# Fitting a minibinder to the loops of an Anaeromyxobacter pyrophosphokinase

A lone tryptophan stands out at this site, set among loops rich in proline and glycine. It belongs to 2-amino-4-hydroxy-6-hydroxymethyldihydropteridine pyrophosphokinase from Anaeromyxobacter, the target of a 75-residue minibinder. Every structure and outcome here came from computation, with no assay behind it.

Target sequence: MRAYVGVGSNLGDRWANLALAARVLRASPRLAVLRASHVFDTPPMGPPQPRYLNAVLELEAGLTPEALHAVLASAERAAGRRRGLRWGPRTLDLDLLVQGDRVVRTPALTVPHPGIAARRFVLEPFAELAPDLVVPGLGRTVAALLARAPGAPLVVAGLYPL

Starting binder: SKEILEKKKELLKEMFSLFGIENIDETKDEDGNILTLKDLIEFYIEKGEDIGKNVKNKEIGEKVIEIYKKLKALN

Predicted complex (target, then binder):
């Protein structure tokens, strides 16, 4: 089943954190990392803090959304993510955006990710991989959502370190 | 006290100014909720050192750490 994962980092060696994310995901049983978007240098949301690197990964996943979410949490911990405020700086943030046509609404997990609808730092890299994907529950393609997203086009920082 | 809270608010204004932002009252989280003064204080108490170490401009980063230490001392 095709899955898309948002990647972000604004603490530590941001490029190394992105590389670590790909390595952990490739090492996981029943996952394959198929493609990555460009990496973008983006402004943070919330209080003033360092800028992010953001990208999207395309995976082939033989896992439930909950199991995939657990693998993502494990990769975040490997990068040294600490518990803190819900909107604070992050060594690595991995968000399950979409997994096939699955819809999950539990206290622990929402799929498709609720941030997809308007966040350019998600939509622009996502559209590089799957512009015609109709986001379950939103009834719009990734490209259509990006066209409506506020803000200017993102600044490309480079290629994803796969 | 109100006196301590006012000192903390001035430190937050100084922090925001380092990032070129004058108005601290309109800061929002990822869901669009306005962050309170308490939320902002808690954020920088928790993350201020890491932020200072990761700011690209070293002089600004050192000032962030200085403000972080002052906030922590008042808390």
């Amino acid at each position: 089943m095709r899955a898309y994962v948002g990647v972000g980092s604004n603490l530590g060696d941001r490029w190394a954190n992105l590389a670590l994310a790909a390595r952990v995901l490739r090492a996981s049983p029943r996952l394959a990392v198929l493609r990555a978007s460009h990496v973008f240098d983006t402004p943070p949301m919330g209080p003033p803090q360092p800028r992010y690197l953001n990208a999207v990964l395309e995976l082939e996943a033989g896992l439930t959304p909950e199991a995939l979410h657990a693998v993502l949490a494990s990769a975040e911990r490997a990068a040294g993510r600490r518990r803190g405020l819900r909107w604070g700086p992050r060594t690595l943030d991995l968000d399950l955006l979409v997994q096939g046509d699955r819809v999950v609404r539990t206290p622990a997990l929402t799929v498709p990710h609720p941030g997809i609808a308007a966040r350019r730092f998600v939509l622009e890299p996502f559209a590089e991989l799957a512009p015609d994907l109709v986001v379950p529950g939103l009834g719009r393609t990734v490209a259509a959502l990006l066209a409506r997203a506020p803000g200017a086009p993102l600044v490309v920082a480079g290629l994803y370190p796969l | 006290s109100k006196e301590i809270l006012e000192k903390k608010k001035e430190l937050l204004k100084e922090m925001f100014s380092l990032f070129g932002i004058e108005n601290i009252d309109e800061t929002k989280d990822e869901d669009g909720n306005i962050l309170t003064l308490k939320d902002l204080i808690e954020f920088y108490i928790e993350k201020g050192e890491d932020i200072g170490k990761n700011v690209k401009n070293k002089e600004i980063g050192e000032k962030v750490i200085e403000i972080y230490k002052k906030l922590k001392a008042l808390n």

Each trial was built on and compared with the reference, meaning the best design up to that point. Substitutions are always in the binder, and the residues they touch are the target's.

## Helix 2 and the tryptophan loop

Trial 1 combined F43Y and I51G in helix 2. F43 lay across target P47, Q49, L85, W87, G88 and P89, while I51 touched Q49, P50 and P89. With this pair applied, predicted binding went down sharply. No reliable complex emerged, so the cost of adding a hydroxyl could not be separated from that of putting glycine in a helix.

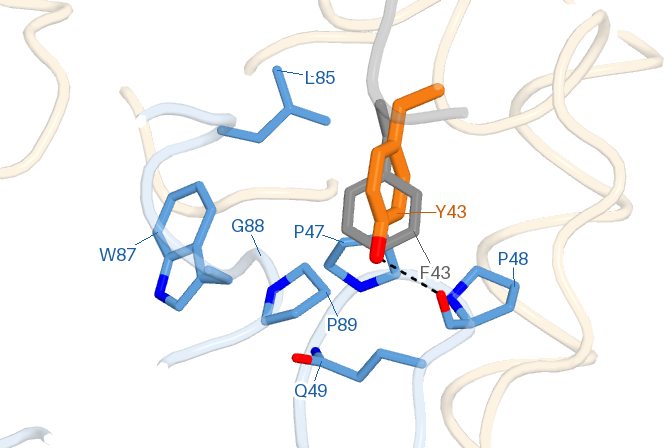
F43Y beside target P47, W87 and P89, with the old side chain gray, the new one orange and target residues blue. The close-ups each come from a single predicted structure, whose polar contacts are dashed; the text goes by what most predictions agree on, which may be fewer bonds.

Trial 2 made L35M and K47Y. Loop residue L35 had rested on target P47 and W87, and K47 in helix 2 on P89. Once these were introduced, the design became a tighter binder in the model and took over as the reference. M35 kept only P47, but Y47 spread over target G84, L85, G88 and P89 and hydrogen-bonded to the L85 backbone. A flat ring plausibly suits the backbone that glycines leave exposed, though neither substitution was tested alone.

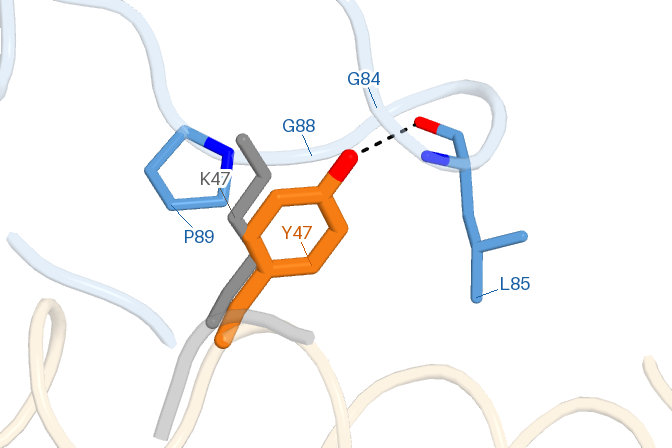
K47Y with target G84, L85, G88 and P89.

## Around the target's proline pair

Trial 3 was I21V, shortening a loop residue that leaned on target P48. The modeled complex suggested essentially unchanged binding, and I21 stayed. Valine only grazed the proline, so close contact here seemed dispensable.

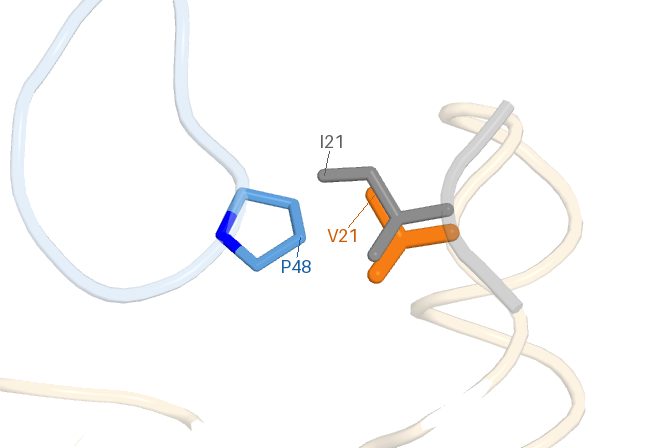
I21V next to target P48.

Trial 4 paired F16M, at a helix 1 contact with target P48, and Y47F, on the ring covering the tryptophan loop. Where these were made, predicted affinity slipped. Both new side chains kept the old packing partners, but F47 had no hydroxyl for the target L85 backbone. That lost bond was a likely cause, although M16 could have contributed, and binder E30 also lost its backbone hydrogen bond to target R119.

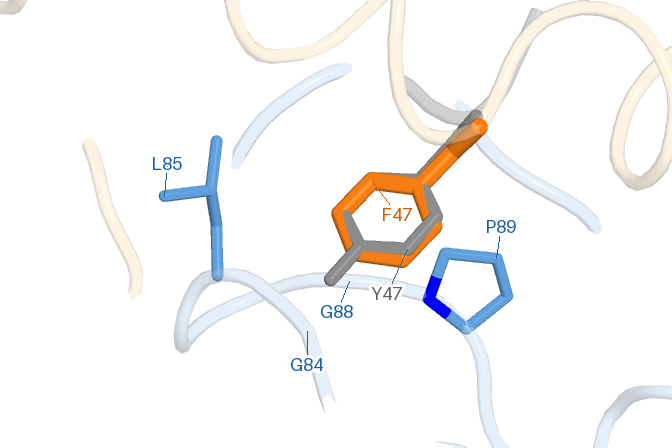
Y47F with target G84, L85, G88 and P89.

Trial 5 introduced F16Y, T27I, M35L and L40Q. F16 had touched target P48, while T27 and M35 in the loop and L40 in helix 2 gathered around P47. After these changes, the complex was expected to form far less readily. Y16, I27 and L35 all still reached their prolines, but Q40 made no lasting contact, and binder E30 lost its salt bridge to target R90. A polar amide in that nonpolar cluster was one plausible culprit.

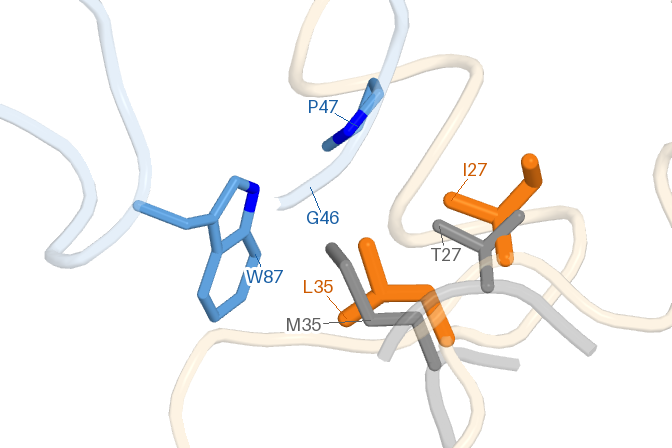
T27I and M35L near target G46, P47 and W87.

Trial 6 made L40I and F43S. Both original residues met target P47, and in this reference F43 also covered G88 and P89. With the pair applied, computed binding fell steeply. I40 lost steady contact and S43 merely brushed the surface. Serine was probably too small to span both target loops, though the differently branched isoleucine may have shared the blame.

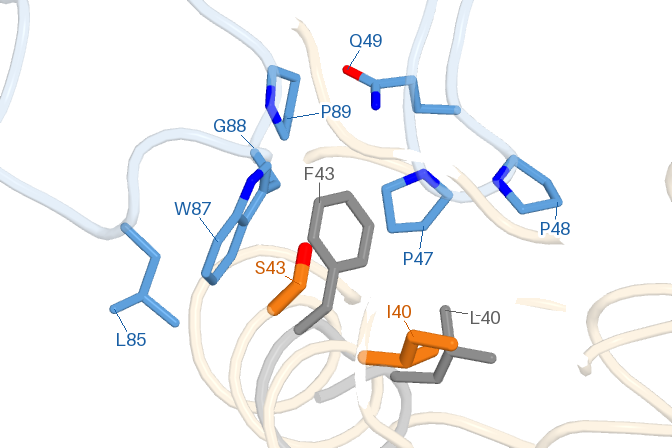
F43S and L40I facing target P47, W87, G88 and P89.

## The edge near target P50 and R14

Trial 7 was V55L, in the loop after helix 2, where valine scarcely reached target P50. Once it was introduced, the design was predicted to be neither tighter nor weaker, and the reference stood. Leucine did settle against P50, but the extra packing apparently added little.

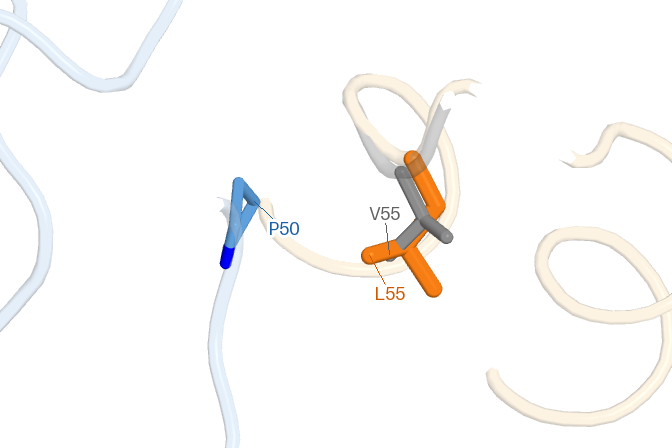
V55L beside target P50.

Trial 8 made K56Q at the next loop position, which had no regular target partner. The modeled complex suggested no real change in binding, so it was not kept. Q56 only skimmed target R14, consistent with a peripheral position.

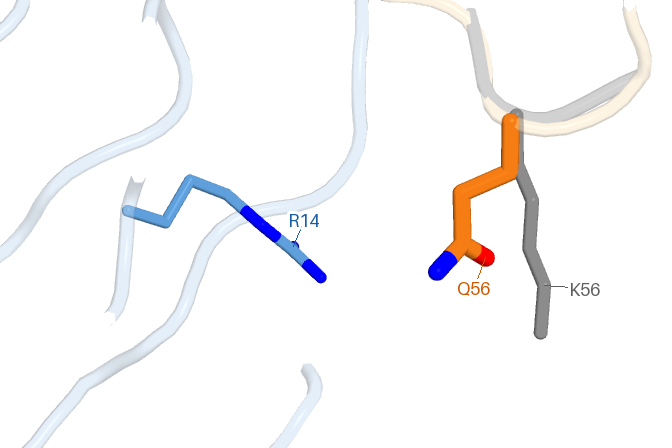
K56Q near target R14.

## Across the central face

Trial 9 combined F19A, D29T, Y47R and N54D. F19 in helix 1 had touched target P48 and Q49, loop residue D29 met W87, and Y47 covered the tryptophan loop. N54 in helix 2 lay against target L11 and P50 and hydrogen-bonded to the G12 backbone. Where these were made, predicted affinity dropped a long way. A19 lost Q49 and D54 lost P50, while T29 kept W87. R47 found new hydrogen bonds but gave up L85 and came close to target R90. Thinner packing and repulsion between the arginines may both have mattered.

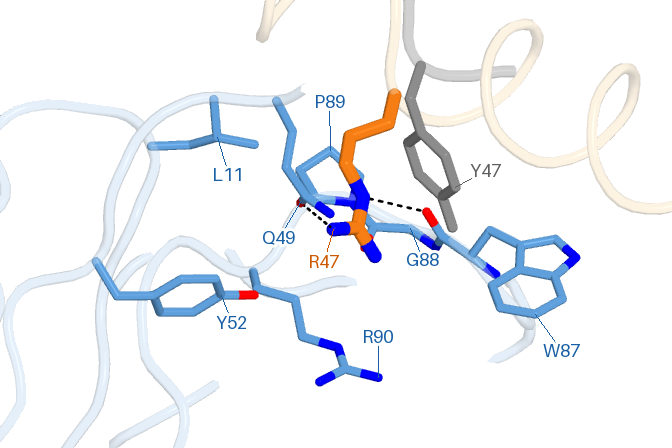
Y47R among target L11, Q49, W87, G88, P89 and R90.

Trial 10 made F19Q, T27W, E30Y and F43N. F19, T27 and F43 all bordered the target's proline pair. Loop residue E30 touched target M45 and W87, with a salt bridge to R90 and a backbone hydrogen bond to R119. After these substitutions, the complex was predicted to form much less readily. The binder could not be placed reliably, so no contacts explained the result, although removing aromatic rings and an acid together was plausibly costly.

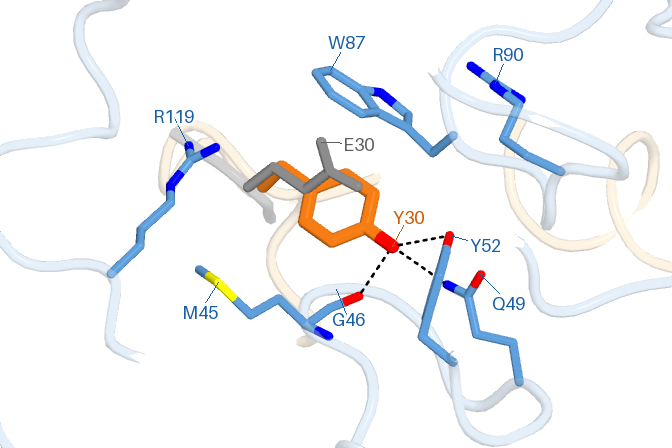
E30Y with target M45, W87, R90 and R119.

Trial 11 was L40F alone, enlarging a side chain that sat on target P47. With it applied, predicted binding went down. F40 still met P47, but binder T27 shifted from that proline to target G46, and binder E30 lost its bonds to R90 and R119. The ring seemed to displace the neighboring binder loop, suggesting that shape mattered here as well as hydrophobicity.

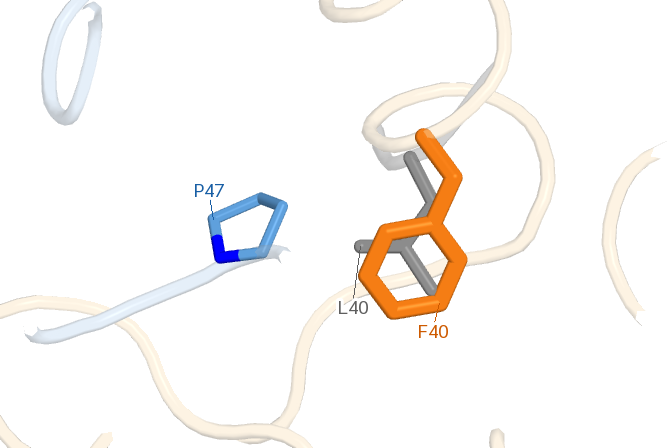
L40F against target P47.

## The rim of the interface

Trial 12 joined V55L, where valine grazed target P50, with G61A in helix 3, which had no stable target contact. Once both were introduced, the modeled binder was about as tight as before, and neither was adopted. L55 again reached P50 and A61 stayed out of the interface. Alanine's greater helix propensity brought no evident benefit.

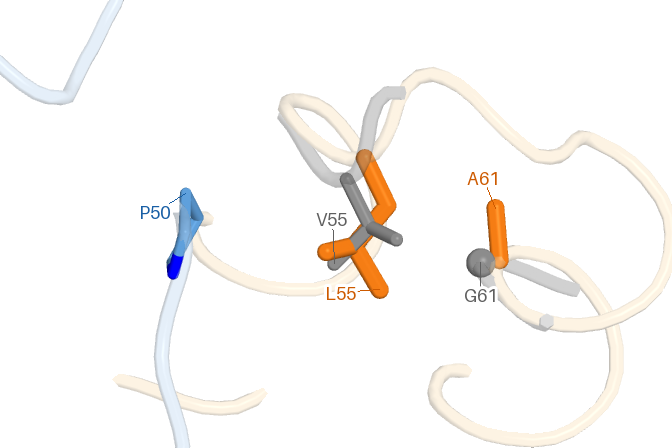
V55L and G61A, shown with target P50.

Trial 13 combined T27V, D39F, V55L and K56Q. T27 had touched target P47 and V55 had grazed P50, while D39 in helix 2 and K56 lacked steady partners. The modeled complex suggested tighter binding, and this became the reference. V27 reached both P47 and P48, F39 lay against W87, L55 met P50, and Q56 stayed free. Binder E30 switched its salt bridge from target R90 to R119. Since V55L and K56Q had each been neutral, the nonpolar packing from V27 and F39 was the likelier source, though neither was isolated.

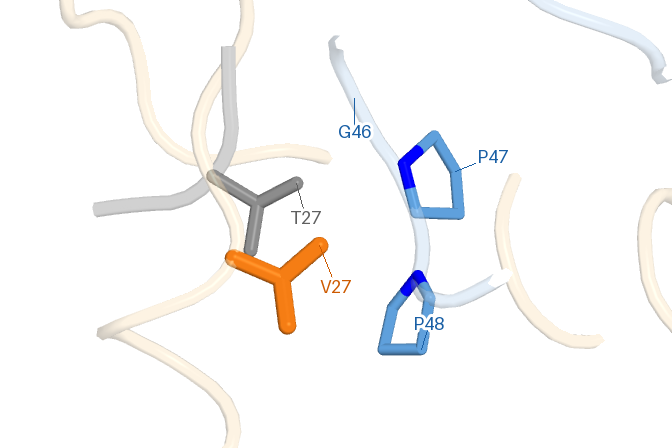
T27V beside target G46, P47 and P48.

## The aromatic face of helices 1 and 2

Trial 14 was Y47D, replacing the ring that covered target G84, L85, G88 and P89. Where it was made, computed affinity slipped. Aspartate retained only P89 and lost the hydrogen bond to the L85 backbone. This single substitution supported the idea that tyrosine's reach and hydroxyl suited that loop.

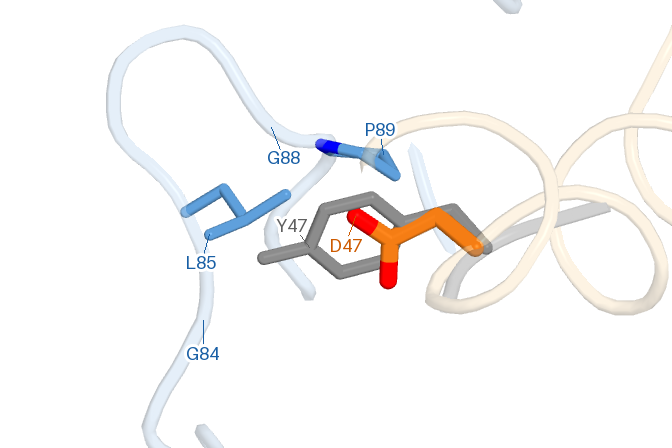
Y47D with target G84, L85, G88 and P89.

Trial 15 paired F19Y with Y44K. F19 had rested on target P48, while Y44 in helix 2 touched P47 and hydrogen-bonded to the P48 backbone. After both changes, the complex was expected to form far less readily. No trustworthy arrangement was found, so losing the Y44 ring and its bond remained only a plausible explanation.

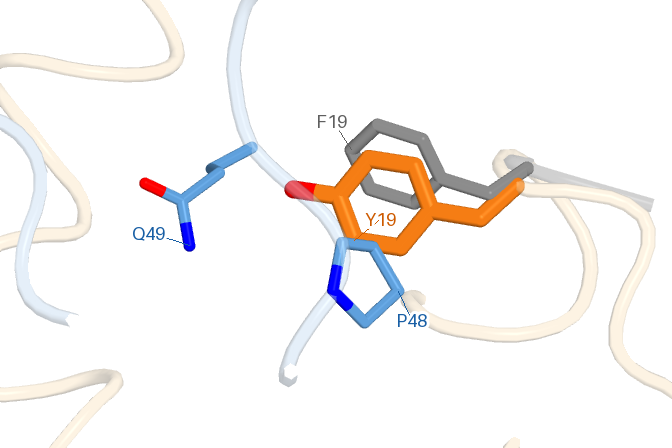
F19Y near target P48 and Q49, with the variant laid onto the earlier design's pose.

Trial 16 put the same F19Y with L40E, changing contacts to target P48 and P47 respectively. With these applied, predicted binding went down heavily. Again the model settled on no dependable placement. Burying a carboxylate against proline would probably be costly, but the added hydroxyl at position 19 could not be cleared.

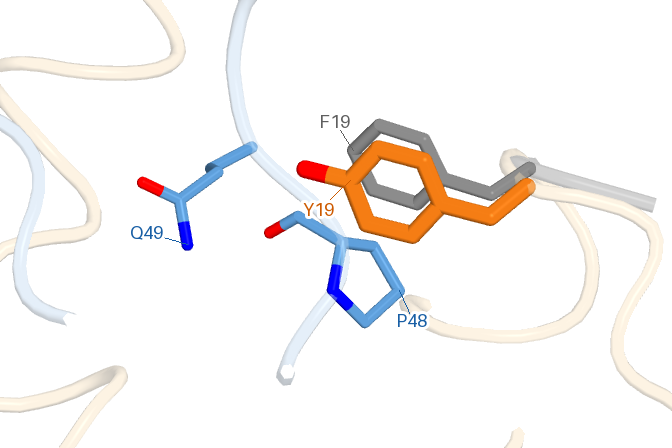
F19Y in this variant, superimposed on the earlier design's pose beside target P48 and Q49.

Trial 17 made E42L and F43M in helix 2. E42 had hardly reached target L85, whereas F43 contacted P47, W87, G88 and P89. Once they were introduced, the design became a much weaker binder by prediction. L42 still only brushed L85, and M43 lost W87 and P89. A flexible chain seemed a poor replacement for the broad ring, although the effect of E42L was not separated out.

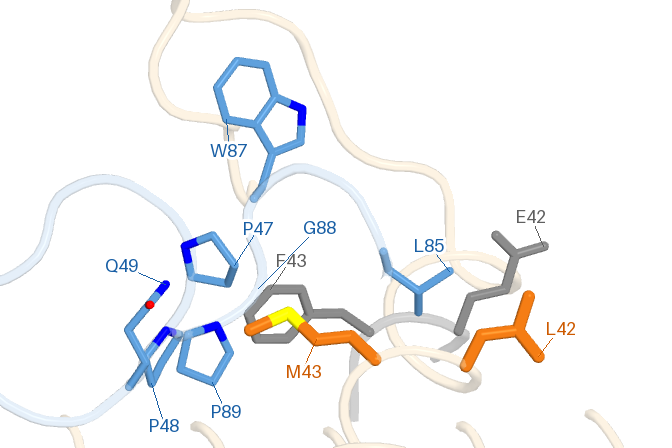
F43M and E42L facing target P47, L85, W87, G88 and P89.

## Along target P48, P50 and L11

Trial 18 was F16L, at the helix 1 contact with target P48. The modeled complex suggested that it tightened binding, and it was carried into the reference. Leucine kept P48, binder E30 gained packing against target R119, and binder Y44 and D50 lost contacts with P47 and R82 respectively. These shifts did not clearly explain the gain; the smaller side chain may simply have fitted better.

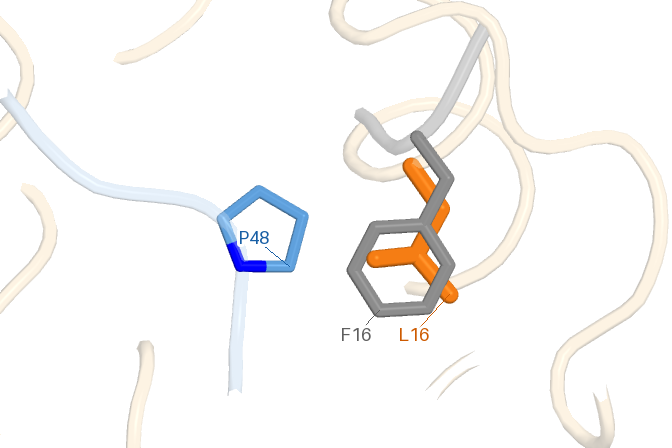
F16L beside target P48.

Trial 19 combined F19Y, I21L, N54E and L55Q. F19 and I21 had flanked target P48, N54 and L55 both touched P50, and N54 also engaged L11 and G12. Where these were made, predicted affinity fell sharply. Y19 and L21 kept P48, and E54 held L11 and the G12 backbone bond, but it left P50, which Q55 only grazed. Uncovering that proline may have hurt, as may F19Y, which appeared only in designs that fared badly.

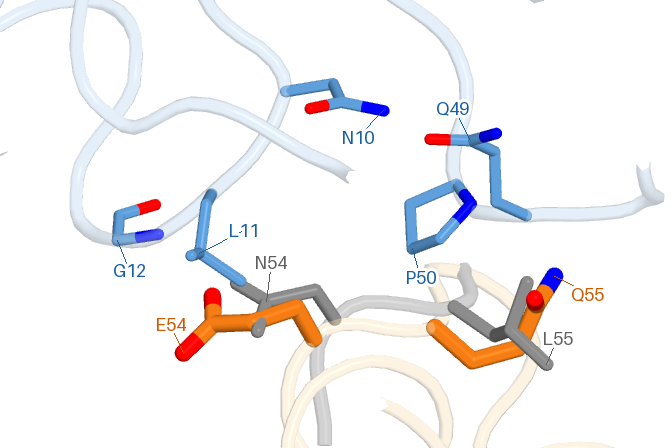
N54E and L55Q near target L11, G12 and P50.

## The whole interface

The best design came from trial 18. It carried F16L, T27V, L35M, D39F, K47Y, V55L and K56Q, had a confidently modeled interface, and was predicted to bind far better than the start.

Final binder: SKEILEKKKELLKEMLSLFGIENIDEVKDEDGNIMTLKFLIEFYIEYGEDIGKNLQNKEIGEKVIEIYKKLKALN

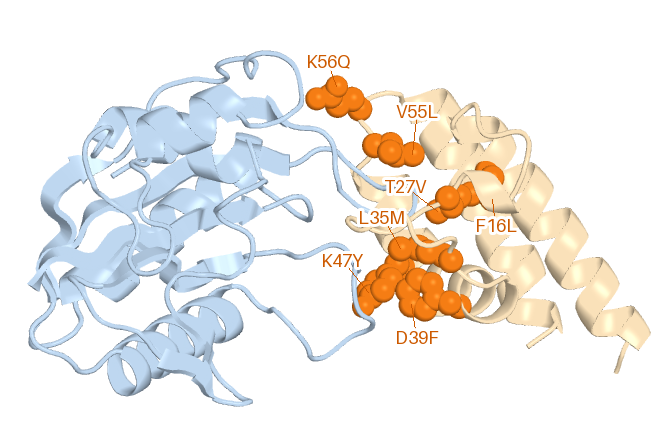
The final complex, with the target pale blue, the binder pale orange and side chains that differ from the start as orange spheres.

The predictions favored a close-fitting nonpolar collar around target P47 and P48, built from binder L16, F19, I21, V27, M35 and L40, with Y44 bonding to the P48 backbone. Bigger was not necessarily better, since leucine beat phenylalanine at both 16 and 40, and position 21 tolerated valine.

Against the tryptophan loop they favored aromatic rings: binder F39 on target L85 and W87, F43 bridging from P47 to G88 and P89, and Y47 adding a hydrogen bond to the L85 backbone. Around the edge, acidic binder E30 paired with target R119, binder I51, N54 and L55 covered P50, and N54 bonded to the G12 backbone.

The predictions argued against aspartate at 47 and extra bulk at 40. Less directly, because the substitutions came in groups, they also disfavored polar residues at 40, acids at 54, arginine or phenylalanine at 47, and replacing F19, F43 or Y44.